# Mutating a nanobody against a Psychrobacter glutaredoxin-like domain

The target is a glutaredoxin-like domain from Psychrobacter.

Target sequence: MHNNSIEVLRARVIAASPNLNTTENSNQWWLLGTSGCHLCDIAEQILAQFQSVQPITYQNVDIADFDEALMMDFATSIPVILTPSQRLNYPFSVMDLQQLLTS

Starting nanobody (VHH): QVQLVESGGGLVQPGGSLRLSCAASGRTFTFENAVWNAWFRQAPGQGLEAVATIFVGLDRAYYADSVKGRFTISRDNSKNTLYLQMNSLRAEDTAVYYCAAGDQYSPYDEYWGQGTLVTVSS

Predicted structure:
Amino acid sequence: MHNNSIEVLRARVIAASPNLNTTENSNQWWLLGTSGCHLCDIAEQILAQFQSVQPITYQNVDIADFDEALMMDFATSIPVILTPSQRLNYPFSVMDLQQLLTS
Amino acid sequence: QVQLVESGGGLVQPGGSLRLSCAASGRTFTFENAVWNAWFRQAPGQGLEAVATIFVGLDRAYYADSVKGRFTISRDNSKNTLYLQMNSLRAEDTAVYYCAAGDQYSPYDEYWGQGTLVTVSS
Repeated sequence: MHNNSIEVLRARVIAASPNLNTTENSNQWWLLGTSGCHLCDIAEQILAQFQSVQPITYQNVDIADFDEALMMDFATSIPVILTPSQRLNYPFSVMDLQQLLTS
Repeated sequence: QVQLVESGGGLVQPGGSLRLSCAASGRTFTFENAVWNAWFRQAPGQGLEAVATIFVGLDRAYYADSVKGRFTISRDNSKNTLYLQMNSLRAEDTAVYYCAAGDQYSPYDEYWGQGTLVTVSS
């Protein structure tokens, strides 16, 4: 199945974030957000709780330097978790994160 | 309860201008303290399109390519009001325009107005 929407979105994020580590593990999750975003702080707390029971890793991706088109895709949705195959917009719970692993 | 009320829509000729306003009511919400403030639009038979957004944490405005250079989003914090200045209007700008905001302290709450119709027609 050619599902290009997430692959294309991840490629756009890589292009906008030159310091993003993309050469490693293919199971990497990204938390898209920025400093000064209260909901993004809450999302980090939810991820920390999830990490206590599931061995996931993630990178923070700062959207501050995104180009305008990419920002319009995320600005009303952050914090966003972007996996290699799925996008999960806030709000989300630990249960939503478990579903993200099993799909 | 928080209510967002749009005004300023109407009929305008191509090339004309309109200014939309969105007043927020309720004591607990301000556009200044939201995560984002935005104008969306929906043309007949089409999905909802984000037109202009203020991302409040970065204090920056962002625009859809279709309106860039023609539309300007702004906010007056003293009046708790969001604006959309629309210049050089085209027929394809015809839509119901909605103001919206994401609440910083209530993570499951977004607030939406009921919309104001903008018709660009000769």

The site on the target includes the loop T34 to C37, which runs into a helix beginning with H38 and L39. Nearby are helical residues from I63 to M72, the loop A75 to I78, and the loop residues Y90 and P91. Numbering is sequential along each chain and follows no antibody scheme.

All structures and binding outcomes here are computed predictions, not measurements. Each step mutates the best design so far and is compared with it.

## Step 1: G102R

G102, in the binder's CDR3, has no steady contact with the target. With arginine there, computed binding goes down, and the starting design stays. The model cannot place the variant with confidence, so there are no contacts to explain the drop.

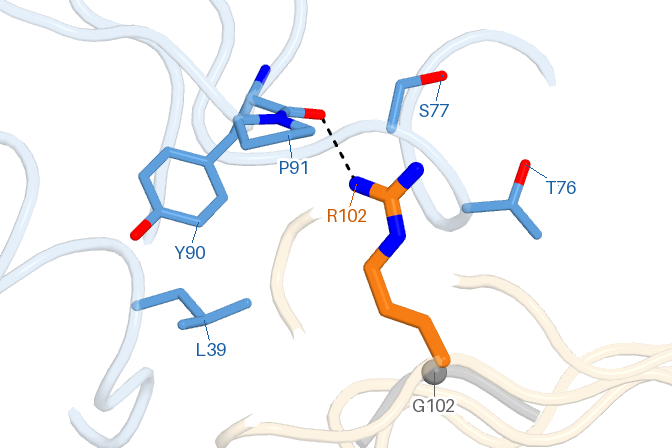
G102R near target L39, T76 and Y90, with the old side chain gray, the new one orange and target residues blue. These views use one predicted model apiece and draw its polar contacts as dashes; only those that persist from model to model count as bonds in the text.

## Step 2: T53Y+P107L

T53 in CDR2 only grazes target M72, A75 and T76, while P107 in CDR3 rests against target L39 and Y90. The calculation strongly disfavors the pair and yields no reliable complex. Both replacements are larger and may crowd the interface, but neither can be blamed individually.

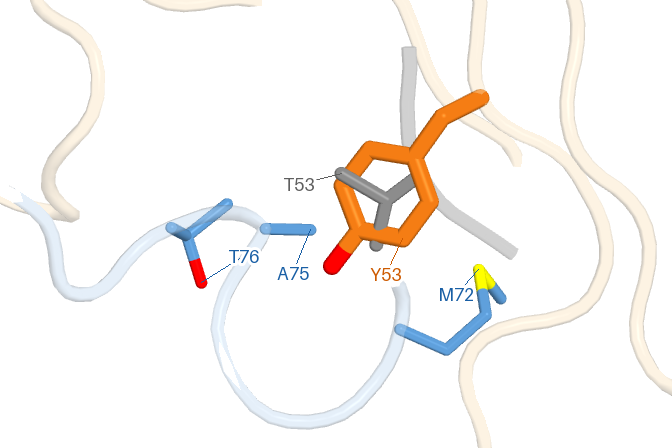
T53Y beside target M72, A75 and T76.

## Step 3: Q104L

Q104 in CDR3 lies against target H38. Leucine makes the modelled interaction much weaker and leaves the binder's placement uncertain. It has no polar tip, so this position may need a side chain that can hydrogen-bond.

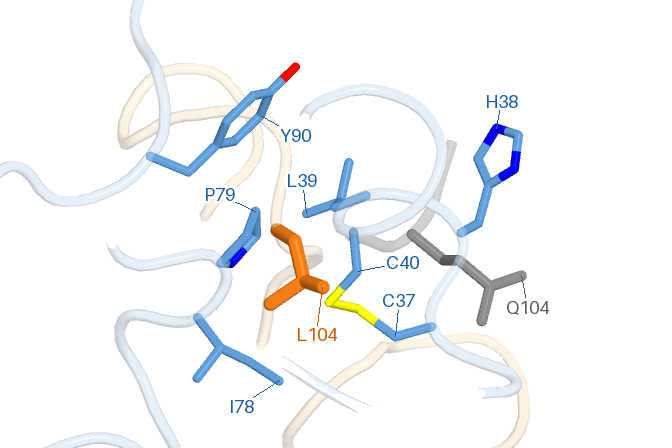
Q104L laid onto the earlier design's pose, near target C37, H38 and L39.

## Step 4: F55I

The ring of F55 in CDR2 contacts target T34, I63, M71 and I78. Computed binding goes up with isoleucine, and F55I is carried forward.

I55 sits against target M71 and A75. Binder V35 now reaches target I78, and binder T53 settles onto target M72 and A75. The smaller side chain touches less by itself but probably lets its neighbors approach more closely.

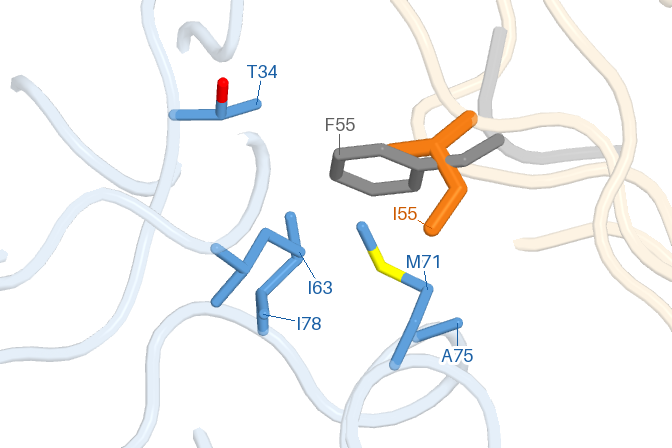
F55I among target T34, I63, M71, A75 and I78.

## Step 5: R60Q+Y62L

In the F55I design, binder R60 forms a salt bridge with target E68, and its CDR2 neighbor Y62 lies across target E68 and M71. The modelled interaction is about unchanged by the pair, which is not kept.

Q60 has no lasting contact, while L62 covers target E68, M71 and M72. Binder T53 loses target M72, and binder I55 loses target M71. The salt bridge looks dispensable, unless leucine compensates for its loss.

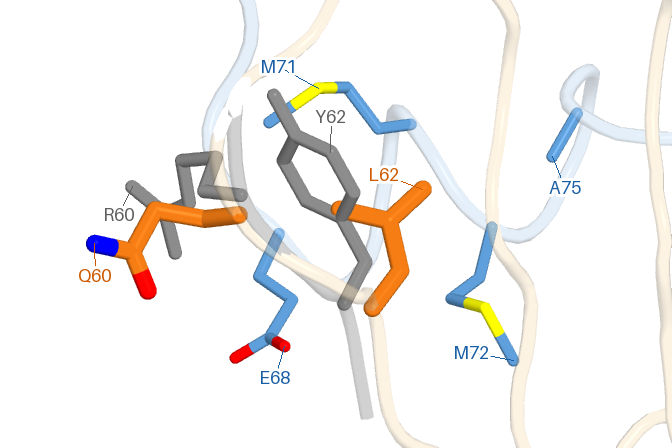
R60Q+Y62L with target E68, M71, M72 and A75.

## Step 6: D103T

D103 in CDR3 makes only glancing contact with target L39. By the model, the threonine variant is far less likely to bind, and no dependable complex emerges. So slight a contact does not explain this; the aspartate may instead support the shape of CDR3.

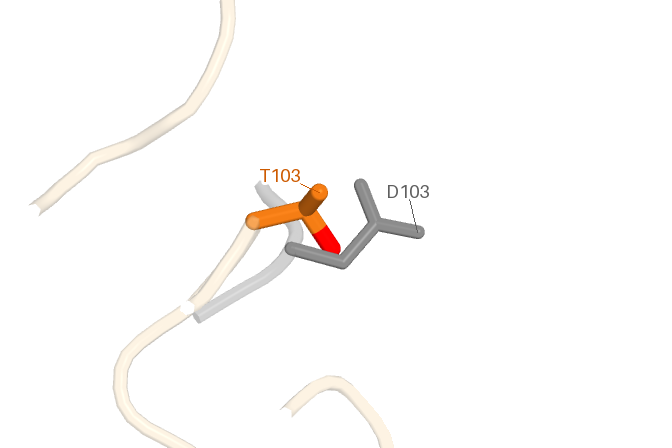
D103T laid onto the earlier design's pose, with no target residue close enough to be drawn.

## Step 7: W36Y

W36 in CDR1 leans on target T76 and hydrogen-bonds to its backbone. Tyrosine is disfavored by the calculation.

Y36 still touches T76, but the hydrogen bond is gone. Binder V56 also leaves target G36 and C37, and binder T53 leaves target M72. The indole NH likely reaches the backbone in a geometry that a phenolic hydroxyl cannot reproduce.

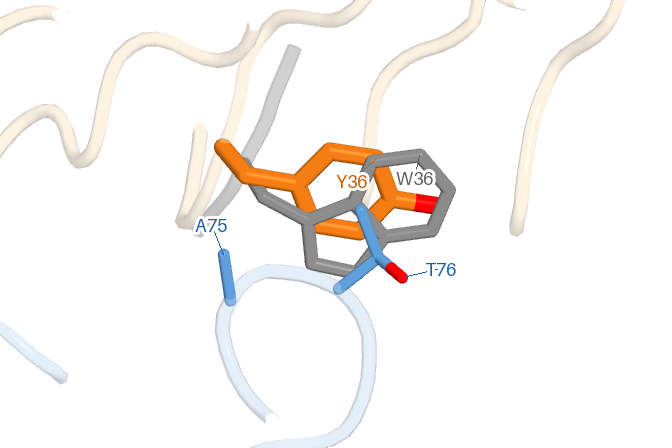
W36Y next to target A75 and T76.

## Step 8: Q104A

In the best design so far, binder Q104 both touches target H38 and hydrogen-bonds to its backbone. When it is cut back to alanine, the modelled interaction gets weaker.

A104 merely brushes target H38 and L39, and a methyl group cannot replace the hydrogen bond, which may account for the drop. CDR2 also loses contacts with target G36, M71 and M72.

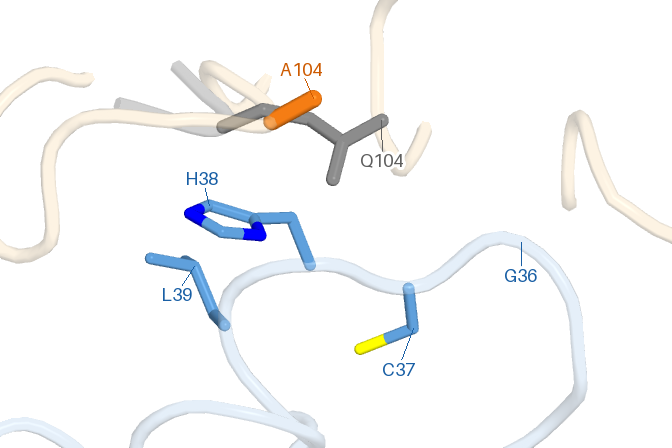
Q104A beside target G36, C37, H38 and L39.

## Step 9: Q104G

Glycine removes the same glutamine side chain from target H38 altogether. Computed binding goes down, so Q104 stays.

Like alanine, G104 hardly reaches target H38 and L39, and the same CDR2 contacts disappear. Extra backbone freedom is apparently no substitute for a polar contact at the start of this helix.

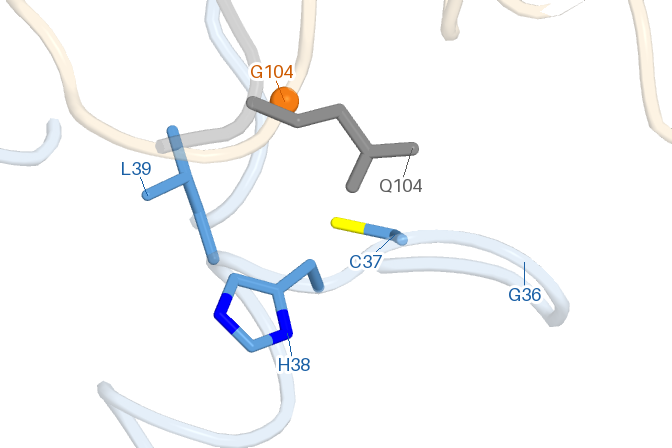
Q104G beside target G36, C37, H38 and L39.

## Step 10: G102R

Binder G102, still without a steady partner, is again mutated to arginine, now with F55I present. The modelled interaction gets stronger, making F55I+G102R the best design so far.

R102 lies against target L39 and binder L58 gains target T34, although CDR2 gives up contacts with target G36, M71 and M72. Only F55I distinguishes this from step 1, so isoleucine may seat the binder in a way that accommodates arginine. The same CDR2 losses accompany Q104A and Q104G, which suggests they are not the main problem there.

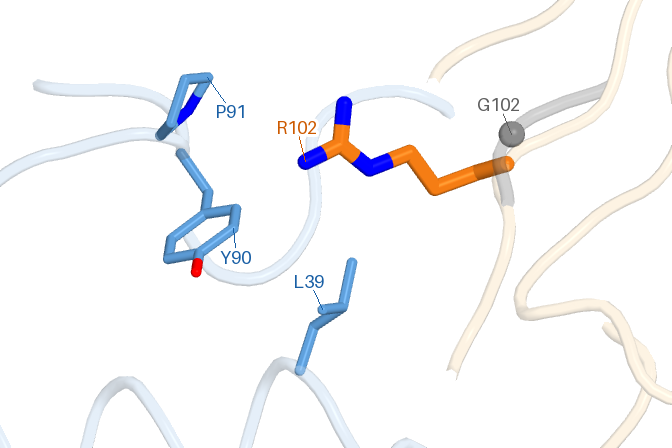
G102R with target L39, Y90 and P91.

## Step 11: R102W

Tryptophan replaces binder R102, which rests on target L39. Computed binding falls sharply, and arginine is retained.

Yet W102 touches target L39, Y90 and P91, and CDR2 picks up contacts with target C37, M71 and M72. Against that, binder Q104 loses a hydrogen bond to the target G36 backbone, and binder L58 leaves target T34. The rigid ring may displace CDR3, though the contacts do not explain so large a drop.

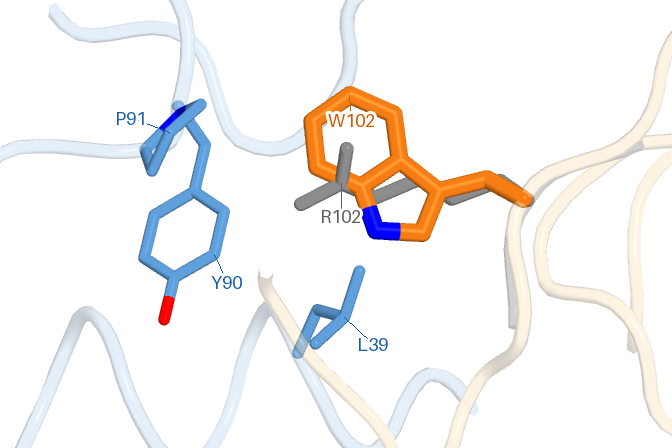
R102W with target L39, Y90 and P91.

## Step 12: G57S+Q104S

G57 in CDR2 skims target S35 and G36, while binder Q104 contacts target H38 and hydrogen-bonds to the backbone of target G36 and H38. The calculation favors the pair, and both serines are carried forward.

S57 hydrogen-bonds to the target S35 backbone and fits against G36. S104 loses the glutamine's hydrogen bonds and scarcely meets target H38 and L39. The contacts point toward position 57, but no variant separates the two mutations.

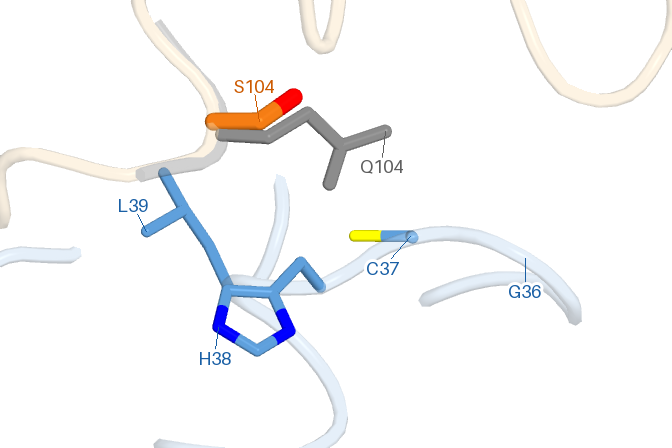
Q104S near target G36, C37, H38 and L39.

## Step 13: Y62M+P107E

Binder Y62 now covers target E68, M71 and M72, and binder P107 touches target Y90. Computed binding holds about level with these mutations, so the best design so far stands.

M62 keeps the tyrosine's partners and adds target A75, while other CDR2 residues gain contacts with target I63 and M71. E107 only grazes target Y90 and P91. Gains in one loop may offset a loss in the other, or both mutations may be nearly neutral.

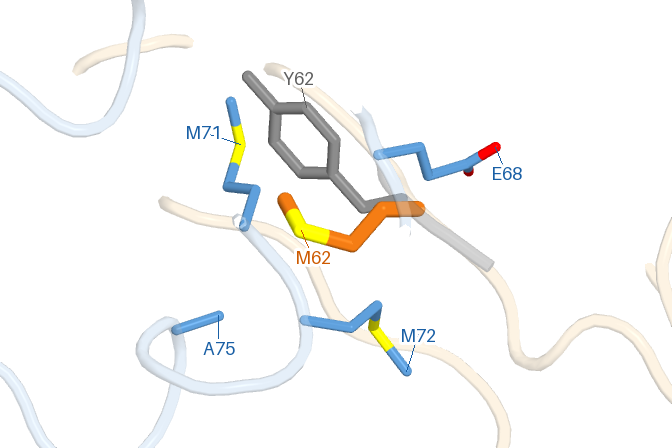
Y62M against target E68, M71, M72 and A75.

## Step 14: P107W

Binder P107, which sits against target Y90, becomes tryptophan. By the model, this variant is less likely to bind.

W107 extends to target I42 and I46, and its backbone hydrogen-bonds to target Y90, but binder Y105 comes off target H38. Accommodating the large ring probably rearranges a loop that proline helps to hold in place.

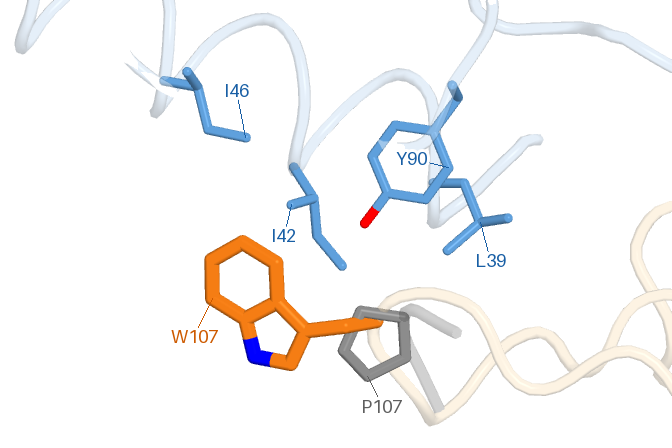
P107W among target L39, I42, I46 and Y90.

## Step 15: S57F

Phenylalanine replaces binder S57, which touches target G36 and hydrogen-bonds to the S35 backbone. The modelled interaction gets much weaker.

F57 spreads over target T34, G36 and C37, but the hydrogen bond is lost, as is the contact of binder L58 with target T34. This stretch of target backbone seems better matched by a small polar group than by a bulky ring.

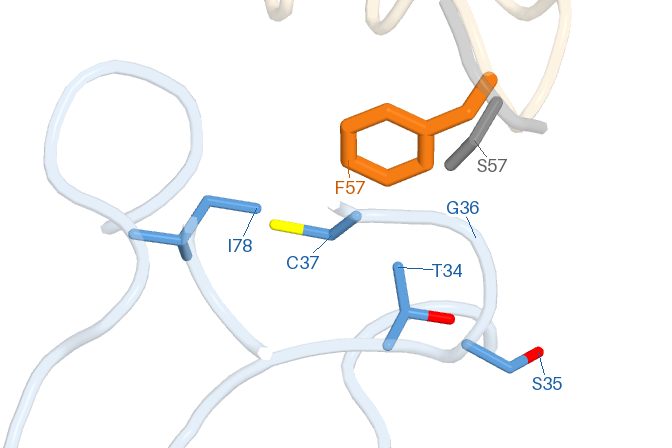
S57F beside target T34, S35, G36 and C37.

## Step 16: S104D

Binder S104 is only just within reach of target H38 and L39. With aspartate, computed binding goes up, and the mutation is kept.

D104 nestles against target C37 and H38 and hydrogen-bonds to the backbone of H38 and L39. The first turn of a helix exposes backbone NH groups and carries partial positive charge, so the carboxylate probably caps it. That fits the whole series: glutamine offers a neutral acceptor, serine is too short, and leucine, alanine and glycine have no side-chain acceptor.

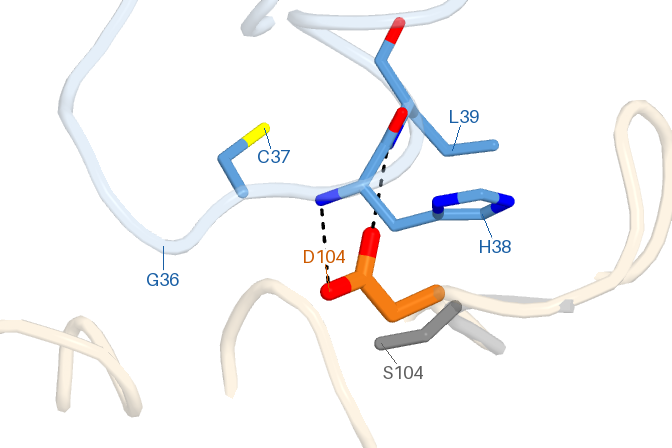
S104D beside target G36, C37, H38 and L39.

## Step 17: A38Y+S57W

Binder A38 in CDR1 lightly touches target T76, and binder S57 engages target S35 and G36. The pair is heavily disfavored by the calculation, which finds no convincing arrangement for the complex. Tryptophan may repeat the difficulty of phenylalanine at 57, and tyrosine may crowd T76, but their effects cannot be separated.

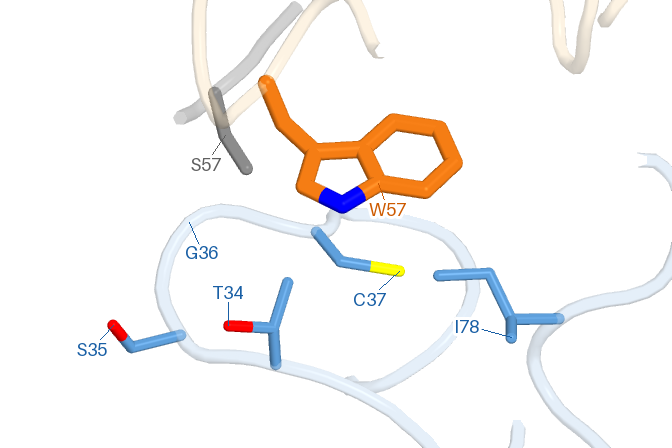
S57W near target T34, S35, G36 and C37.

## What the predictions favor

The best design overall comes from step 16 and carries F55I+G57S+G102R+Q104D relative to the start. Its modelled interaction is far stronger than the starting design's, and its interface is predicted with confidence.

Final sequence: QVQLVESGGGLVQPGGSLRLSCAASGRTFTFENAVWNAWFRQAPGQGLEAVATIIVSLDRAYYADSVKGRFTISRDNSKNTLYLQMNSLRAEDTAVYYCAARDDYSPYDEYWGQGTLVTVSS

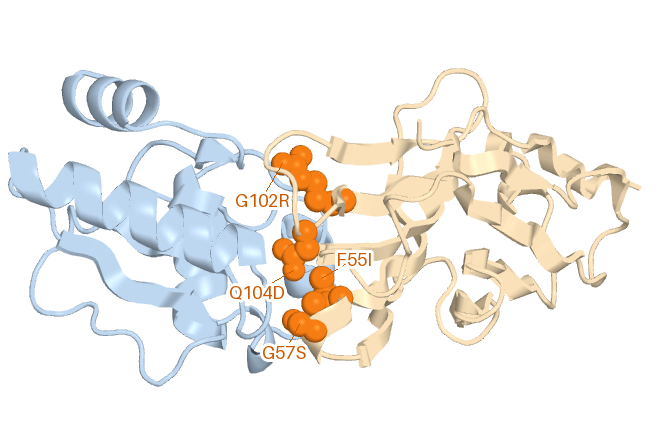
The whole final complex, with the target pale blue, the binder pale orange and side chains that differ from the start as orange spheres.

The predictions favor a binder that hydrogen-bonds to this target's exposed backbone. That means aspartate at binder 104 for target H38 and L39, a small polar serine at 57 for target S35, and tryptophan at 36 for target T76.

Around those bonds, they favor isoleucine over phenylalanine at binder 55, beside target A75, and, with that isoleucine present, arginine at 102 against target L39 and Y90. Binder Y105, P107 and Y108 cover target H38, Y90 and P91, respectively. The framework also takes part, though it is untested here: F40 meets target T76, and Y63 and K68 hold target E68. Binder position 62, over target M71 and M72, appears to accept tyrosine, leucine or methionine, judging from paired mutations.

The calculation argues against large aromatics at binder 57, 102 and 107, nonpolar residues at 104, and threonine in place of D103, however peripheral that aspartate looks. At this site, a side chain that touches more of the target often lowers computed binding, especially when a neighbor loses its own contact as a result.